Q: The target is a bacterial galectin: MTTDINEPIKVKLIVGKGSIKIISLFWNNRVIPVESITYRWTTKKGIYPLFHFAVLSNGSVIEIHFNPVYLQWELDRIHMDG

The starting binder is a nanobody, numbered sequentially along its chain: QVQLVESGGGLAKPGGSLRLSCVATGTFDSINTMGWYRQAPGKDRELVAEINSRGTTNYADSVKGRFTISRDDAKNAVYLQMSDLKSEDTAVYYCNILVLINRGGVAVIKRYWGQGTRVTVSS

Modelled complex:
């Protein structure tokens, strides 16, 4: 089951040489721990890329994306059973 | 634990109206999305309408212009005003919420369902 969210969030992450580790999301004034990135892909908005991530958190898969022009993260949707 | 109690279902004639209510009780931090799904016999459960904490709504195409969703955060309640009812609206209607549950300084996301309220539209 998928719920569309479309809300701005903050993301705690570590970026190194060619790698990214997403630690947690900050959504609704709460910290939501991230266990892992399960998938990542890129789309385009006009001439610039949007960086998308599917992350695992407590049995849910959360889709987020980063807009590098505005330095903004959004929570796009949540996939969960039940 | 979180519990959802639906009410307001029943029998209606085509062109009639019903208003569904759902109240969330229990221990939770915040409710992000509240909504209504329905399931007719032999069919998959489908989204009818949902409303987020900022009041943004999403409706199934089949109910646009006929159904209106609203929420009352003081009561932790969501409502579905159903107008111009049709026979294809016959189903069990389920309340659903997406909530954040506090767990020792962090939150987890959980989904809860009500037990359902039956709506029958027949001539």
């Amino acid at each position: 089951m998928t719920t569309d969210i479309n809300e701005p969030i903050k993301v705690k992450l570590i970026v190194g040489k060619g790698s990214i580790k997403i630690i947690s999301l900050f959504w609704n004034n709460r910290v939501i721990p991230v266990e892992s990135i399960t998938y990542r892909w890129t789309t385009k908005k006009g001439i610039y890329p949007l960086f998308h991530f599917a992350v695992l958190s407590n049995g849910s898969v959360i889709e987020i994306h980063f807009n590098p022009v505005y330095l903004q993260w959004e929570l796009d949707r949540i996939h969960m059973d039940g | 634990q979180v519990q959802l109690v639906e009410s307001g279902g029943g029998l209606a004639k085509p062109g009639g109206s019903l208003r569904l209510s759902c109240v969330a009780t229990g221990t939770f931090d915040s409710i992000n999305t509240m909504g209504w799904y329905r399931q007719a016999p032999g069919k998959d459960r489908e989204l009818v309408a949902e409303i987020n904490s900022r009041g943004t709504t999403n409706y199934a195409d089949s109910v646009k212009g006929r159904f209106t969703i609203s929420r009352d955060d003081a009561k932790n309640a969501v409502y579905l005003q159903m107008s111009d009812l049709k026979s294809e609206d016959t189903a069990v209607y389920y309340c659903n919420i997406l909530v954040l549950i506090n767990r020792g300084g962090v939150a987890v996301i959980k989904r809860y369902w009500g037990q359902g309220t039956r709506v029958t539209v027949s001539s």

A: Every structure and every effect on binding described here is a computational prediction, not a measurement.

Q: The first candidate is R111P. In the binder's CDR3 loop, R111 rests against target M1 and M80 and hydrogen-bonds to T3. Is this a predicted gain or loss for binding?

A: Seemingly a large loss, with no reliable bound structure predicted. Proline has neither arginine's reach nor its hydrogen-bond donors, and it constrains the backbone, any of which could matter. The starting design remains the running best.

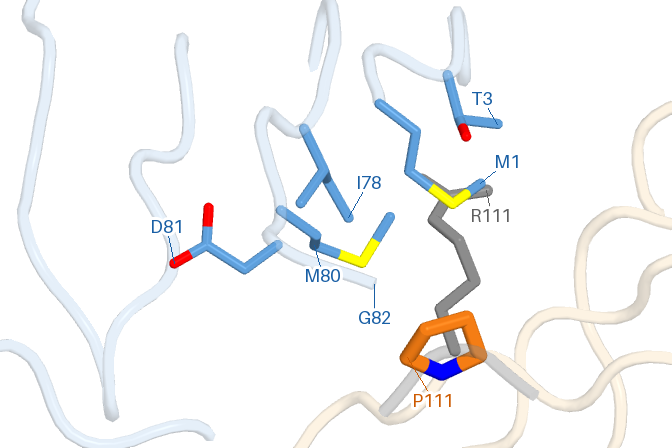
R111P near target M1, T3 and M80, with the old side chain gray, the new one orange and target residues blue. Throughout, dashed lines are the polar contacts of just the one model drawn; only those that persist from model to model count as bonds in the text.

Q: Could S53T+V108P+R111K give a tighter predicted hold? Besides R111, this changes binder S53, in CDR2, which grazes target E7, and V108, in CDR3, which leans on target N58.

A: No, a far looser hold is predicted, and the binder finds no clear placement. Lysine keeps the charge but lacks arginine's broad hydrogen-bonding tip, while proline may distort the loop. The blame cannot be divided among the edits.

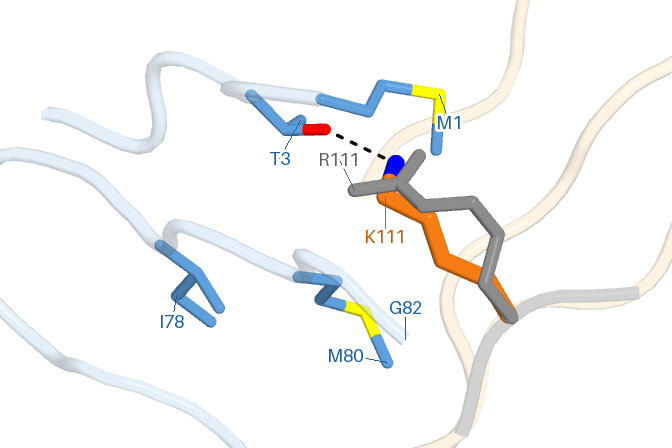
R111K beside target M1, T3 and M80.

Q: Binder L98, in CDR3, lies just within reach of target T3, I5, W27, I78 and M80. Is L98F predicted to bind more tightly or more loosely than the running best?

A: Much more loosely, by prediction, with no dependable pose. Light contacts might suggest room to fill, but a rigid aromatic ring may not fit here, or may disturb the loop itself.

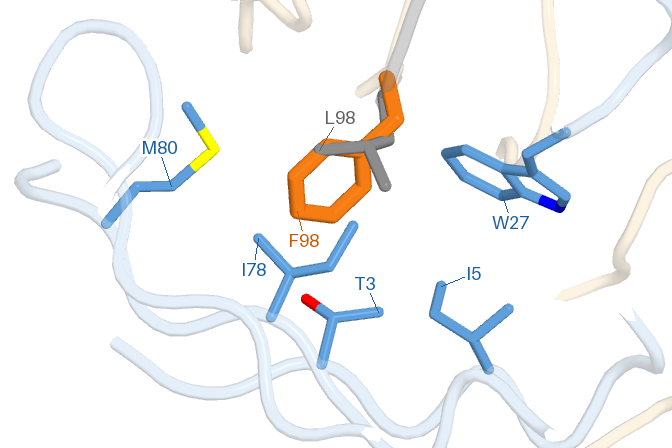
L98F among target T3, I5, W27, I78 and M80.

Q: Is N52F+S53D+R111I a gain or a loss? Binder N52 and S53 both skim target E7, and R111 meets M1, T3 and M80.

A: The prediction is a heavy loss, with the complex left uncertain. Aspartate could repel E7, phenylalanine could crowd it, and isoleucine cannot supply the side-chain hydrogen bond to T3.

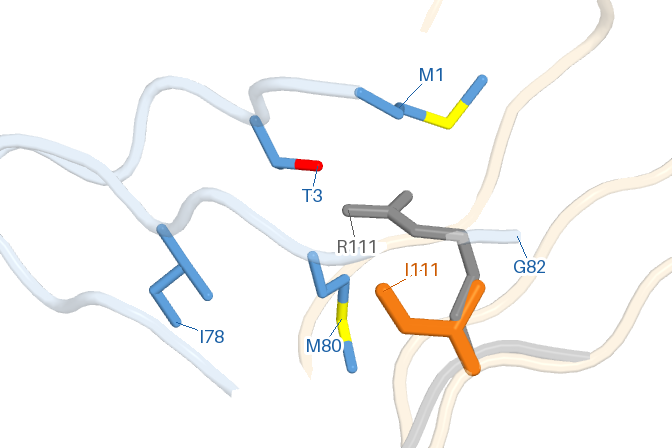
R111I, overlaid on the earlier design's pose, near target M1, T3 and M80.

Q: Could L100D+G105F+R111E tighten the modelled hold? All are in CDR3: L100 lies against target W27, N28 and R30, G105 has no lasting contact, and R111 bonds to T3.

A: No, the modelled hold is far looser, and no convincing pose emerges. Putting acids against the hydrophobic W27, M1 and M80 is plausibly costly, and replacing glycine may restrict the loop.

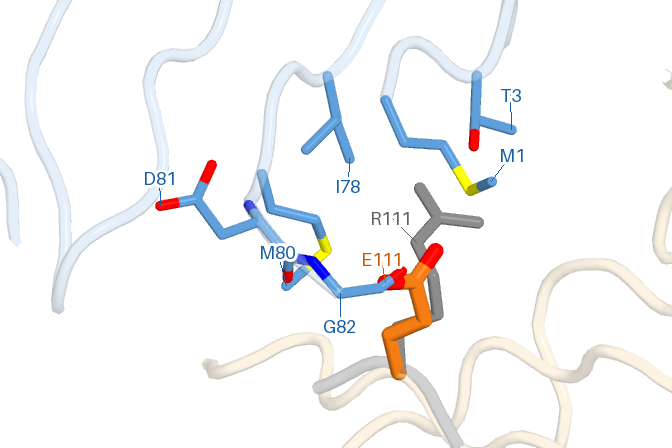
R111E, overlaid on the earlier design's pose, near target M1, T3 and M80.

Q: Is E50L+A107L+I109L expected to bind more tightly or more loosely? Binder E50, in CDR2, brushes target T3 and D4. A107 touches target R30 and forms a backbone-to-backbone hydrogen bond with V31, while I109 nestles against W27, I32 and I78.

A: Far more loosely, as computed, with no trustworthy placement. Extra bulk at 107 might disrupt the backbone pairing, and leucine branches differently from isoleucine, so it may fit the hydrophobic patch less well. No edit is tested alone.

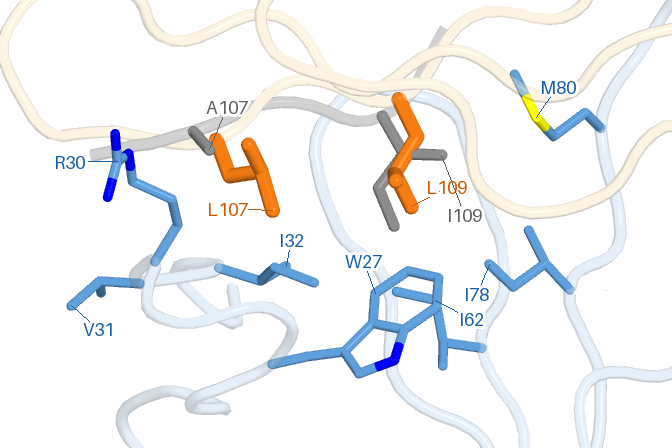
I109L and A107L beside target W27, R30, V31, I32 and I78.

Q: Is T33E+A107P+V108I a gain or a loss? Binder T33, in CDR1, contacts target T3, A107 pairs with V31, and V108 sits against N58.

A: Seemingly a large loss, and the predicted binding mode is unresolved. Proline has no backbone NH to donate, which could undo the pairing with V31. Glutamate also brings negative charge toward the region of target D4.

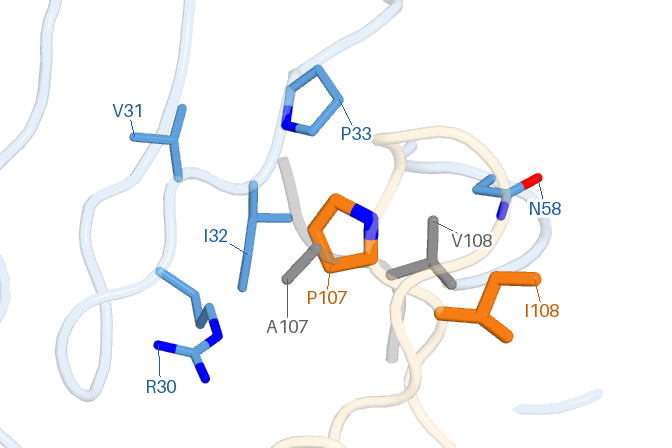
A107P and V108I near target R30, V31, P33 and N58.

Q: Binder D29, in CDR1, lies against target R30 and forms a salt bridge with it. Could D29Y give a tighter computed hold?

A: Yes, a tighter hold is predicted, and this becomes the running best. Y29 still lies against R30, though the salt bridge is gone. Elsewhere, binder S53 gains a hydrogen bond to target E7, and R54 bonds to the backbone of I5 and N6. An aromatic face can suit arginine's flat, charged tip, but the benefit may also come from CDR2 settling differently.

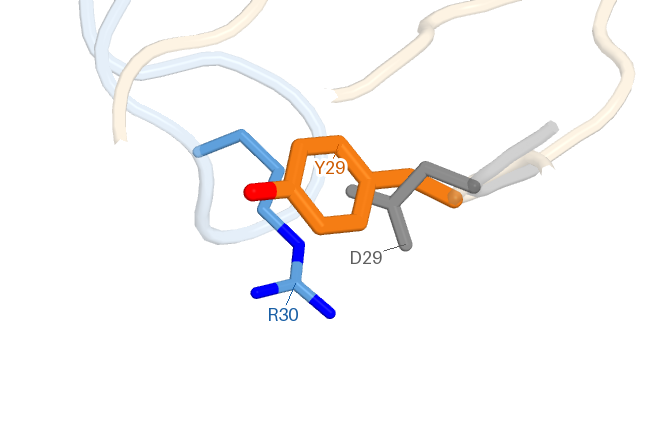
D29Y beside target R30.

Q: Is Y29Q+N32Q+L98E predicted to bind more tightly or more loosely? In the running best, Y29 covers target R30, N32 in CDR1 hydrogen-bonds to E7 and touches W27, and L98 contacts T3.

A: Much more loosely in the prediction, which yields no firm pose. The ring at 29 disappears, the longer amide at 32 may be misaligned, and glutamate at 98 would bring charge into largely hydrophobic surroundings.

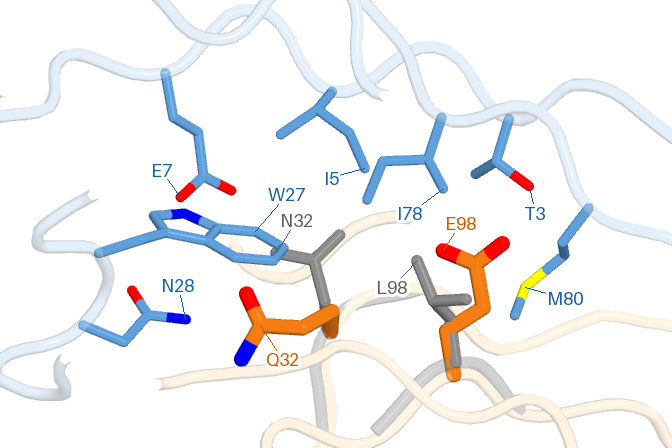
N32Q and L98E, overlaid on the earlier design's pose, near target T3, E7 and W27.

Q: Is Y29L+R54K+A107S a gain or a loss? Y29 and A107 touch target R30, and A107 pairs with V31. Binder R54 lies along E7, forms a salt bridge with it and bonds to the backbone of I5 and N6.

A: A large predicted loss. L29 still meets R30, but K54 only grazes E7 and P8, and S107 makes just faint contact with R30 through P33, without the backbone bond. Loosening CDR2 and CDR3 together probably explains the drop.

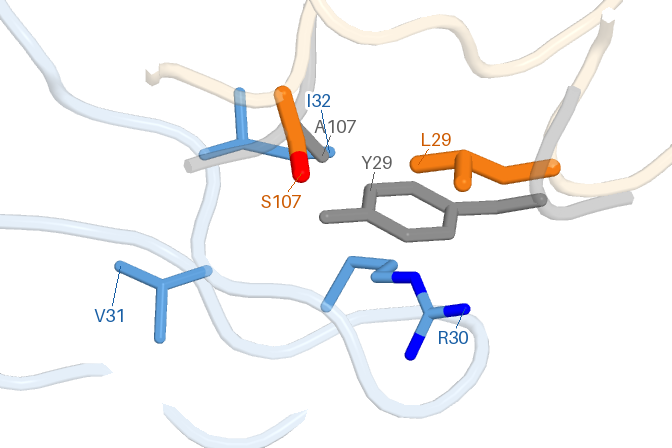
A107S and Y29L near target R30, V31 and I32.

Q: Could Y29R+L98Y+L100Y tighten the predicted hold? Y29 rests on target R30, L98 on T3, and L100 now on W27, N28 and I32.

A: No, the expected hold is far looser, with no settled pose. Arginine at 29 could repel R30, and the tyrosines may overcrowd the interface. That would agree with L98F, though this combination cannot confirm it.

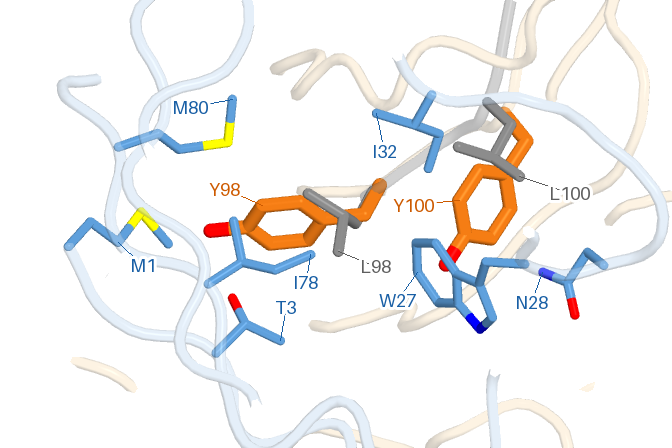
L100Y and L98Y, overlaid on the earlier design's pose, near target T3, W27, N28 and I32.

Q: Is Y29D+L100P+A107G expected to bind more tightly or more loosely? The old residues meet target R30, the W27 patch and the V31 backbone, respectively.

A: More loosely, by prediction. D29 restores the salt bridge, P100 touches W27, N28 and R30, and G107 keeps the V31 bond but loses contact with R30. Binder S30 and N32 gain hydrogen bonds to target N28, and N102 reaches R30, while the S53 bond to E7 and the R54 bond to I5 vanish. Giving up the tyrosine's benefit is a likely contributor.

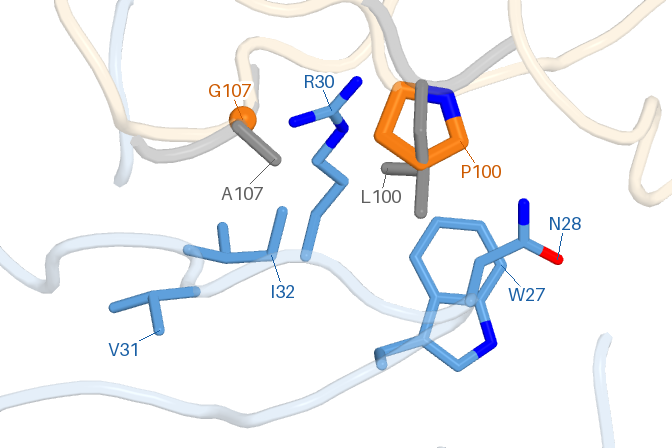
L100P and A107G beside target W27, N28, R30 and V31.

Q: Is Y29F+L100I+K110R a predicted gain or loss? Y29 lies on target R30, L100 contacts W27, N28 and I32, and K110, in CDR3, lightly touches N58 and M80.

A: Seemingly a loss. F29 stays on R30, I100 keeps leucine's partners and adds R30, and R110 hydrogen-bonds to the backbone of N58. However, binder S53 and R54 lose their hydrogen bonds to target E7, I5 and N6. Even conservative edits may shift the binder enough to weaken a distant loop's contacts.

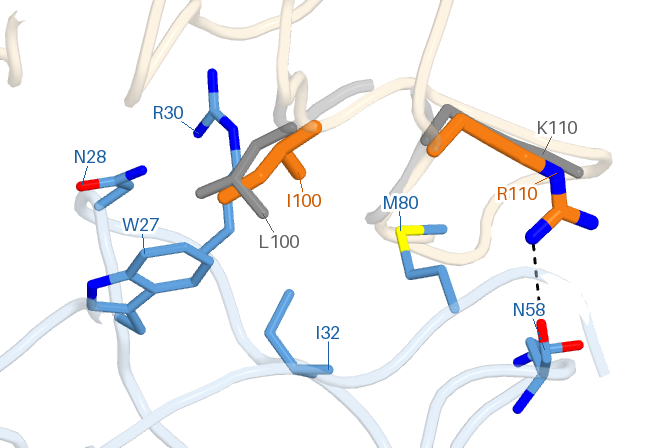
L100I and K110R near target W27, N28, R30, I32 and N58.

Q: Could T33H+V106T+K110R give a tighter modelled hold? Binder T33 touches target T3, V106 in CDR3 rests on P33, and K110 skims N58 and M80.

A: Yes, the computed hold is tighter, making this the running best. H33 spans T3 and I5, T106 meets V31 as well as P33, and R110 stays peripheral. Binder N52 gains a hydrogen bond to the I5 backbone, and N32 switches its bond from E7 to N28. Against that, R54 loses its backbone bonds and binder E50 sits near the like-charged D4. Broader packing at 33 and 106 may outweigh those costs, but no edit earns individual credit.

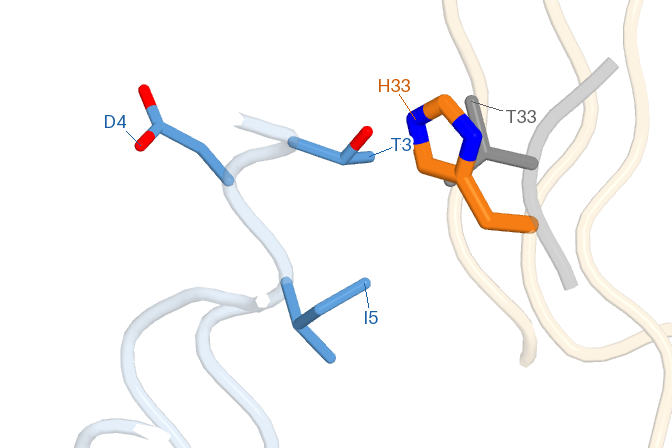
T33H beside target T3, D4 and I5.

Q: Binder I101, in CDR3, has no persistent target contact. Is I101E predicted to bind more tightly or more loosely?

A: Neither; it is predicted to bind about as well, so the running best stands. E101 also stays clear of the target, which probably explains why the charge is tolerated.

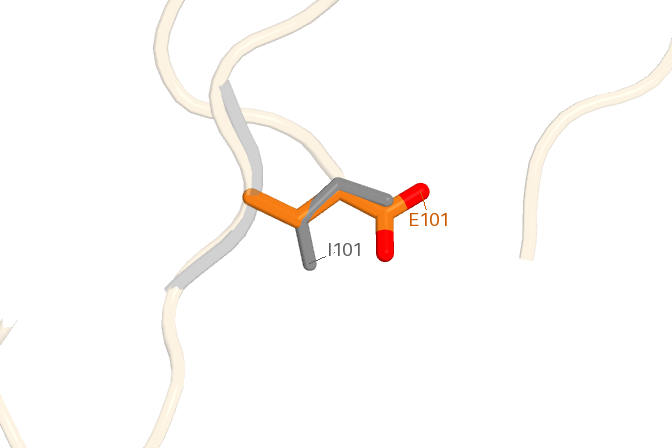
I101E, with no target residue close enough to draw.

Q: Binder R54 now lies against target E7 and P8. Is R54K a gain or a loss?

A: Seemingly neither; the prediction is a wash, and R54 stays. K54 still touches E7. With arginine's backbone bonds already gone, lysine may have little to replace, unlike in the earlier candidate containing this edit.

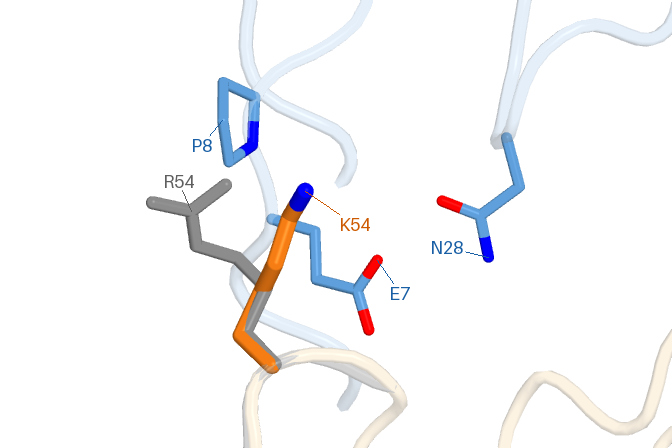
R54K near target E7, P8 and N28.

Q: Could Y29W+M34A+I101E tighten the computed hold? Y29 rests on target R30, while binder M34, in CDR1, and I101 make no steady contact.

A: Yes, a tighter hold is predicted, and all these edits are kept. W29 lies against R30, while A34 and E101 remain off the target. I101E alone makes little difference, which points toward tryptophan's broader ring or an indirect effect of M34A. The contacts do not distinguish them.

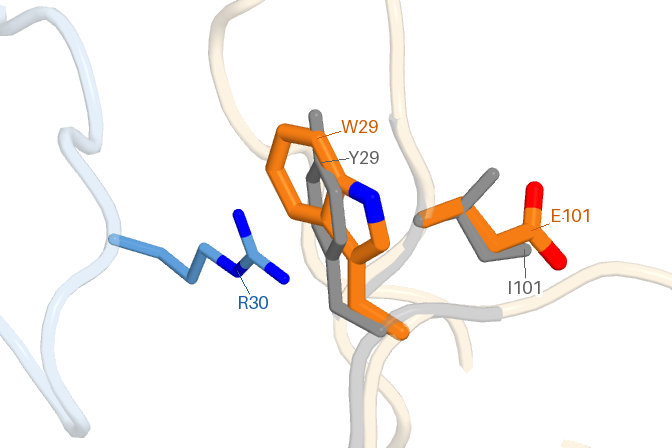
Y29W and I101E, with target R30.

Q: Which design is best overall?

A: That last candidate, which carries D29W+T33H+M34A+I101E+V106T+K110R relative to the start. It is predicted to bind far better, with a confidently modelled interface.

Its sequence is: QVQLVESGGGLAKPGGSLRLSCVATGTFWSINHAGWYRQAPGKDRELVAEINSRGTTNYADSVKGRFTISRDDAKNAVYLQMSDLKSEDTAVYYCNILVLENRGGTAVIRRYWGQGTRVTVSS

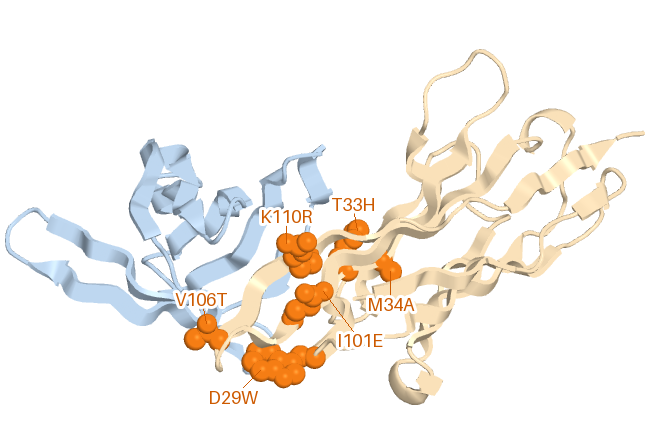
The whole final complex, with the target pale blue, the binder pale orange and side chains that differ from the start as orange spheres.

Q: What does this target want from a binder?

A: The predictions favor aliphatic CDR3 side chains on its hydrophobic face: L98 by target T3, L100 on W27, and I109 against W27, I32, I62 and I78. They favor a small A107 pairing with the V31 backbone, and R111 reaching M1, T3 and M80, with framework Y37 and W113 also covering M1.

In CDR1, they favor tyrosine or tryptophan at 29 against target R30, and accommodate histidine at 33 over T3 and I5. In CDR2, the small polar N52 and S53 supply hydrogen bonds around target I5, E7 and N28. Position 101 tolerates an acid, and 54 can accept lysine, depending on the surrounding design.

They disfavor phenylalanine at 98 and proline at 111, each costly alone. Other replacements at 111, changes at 100 or 107, and acids facing the hydrophobic patch also look best avoided, though that evidence comes only from combined edits.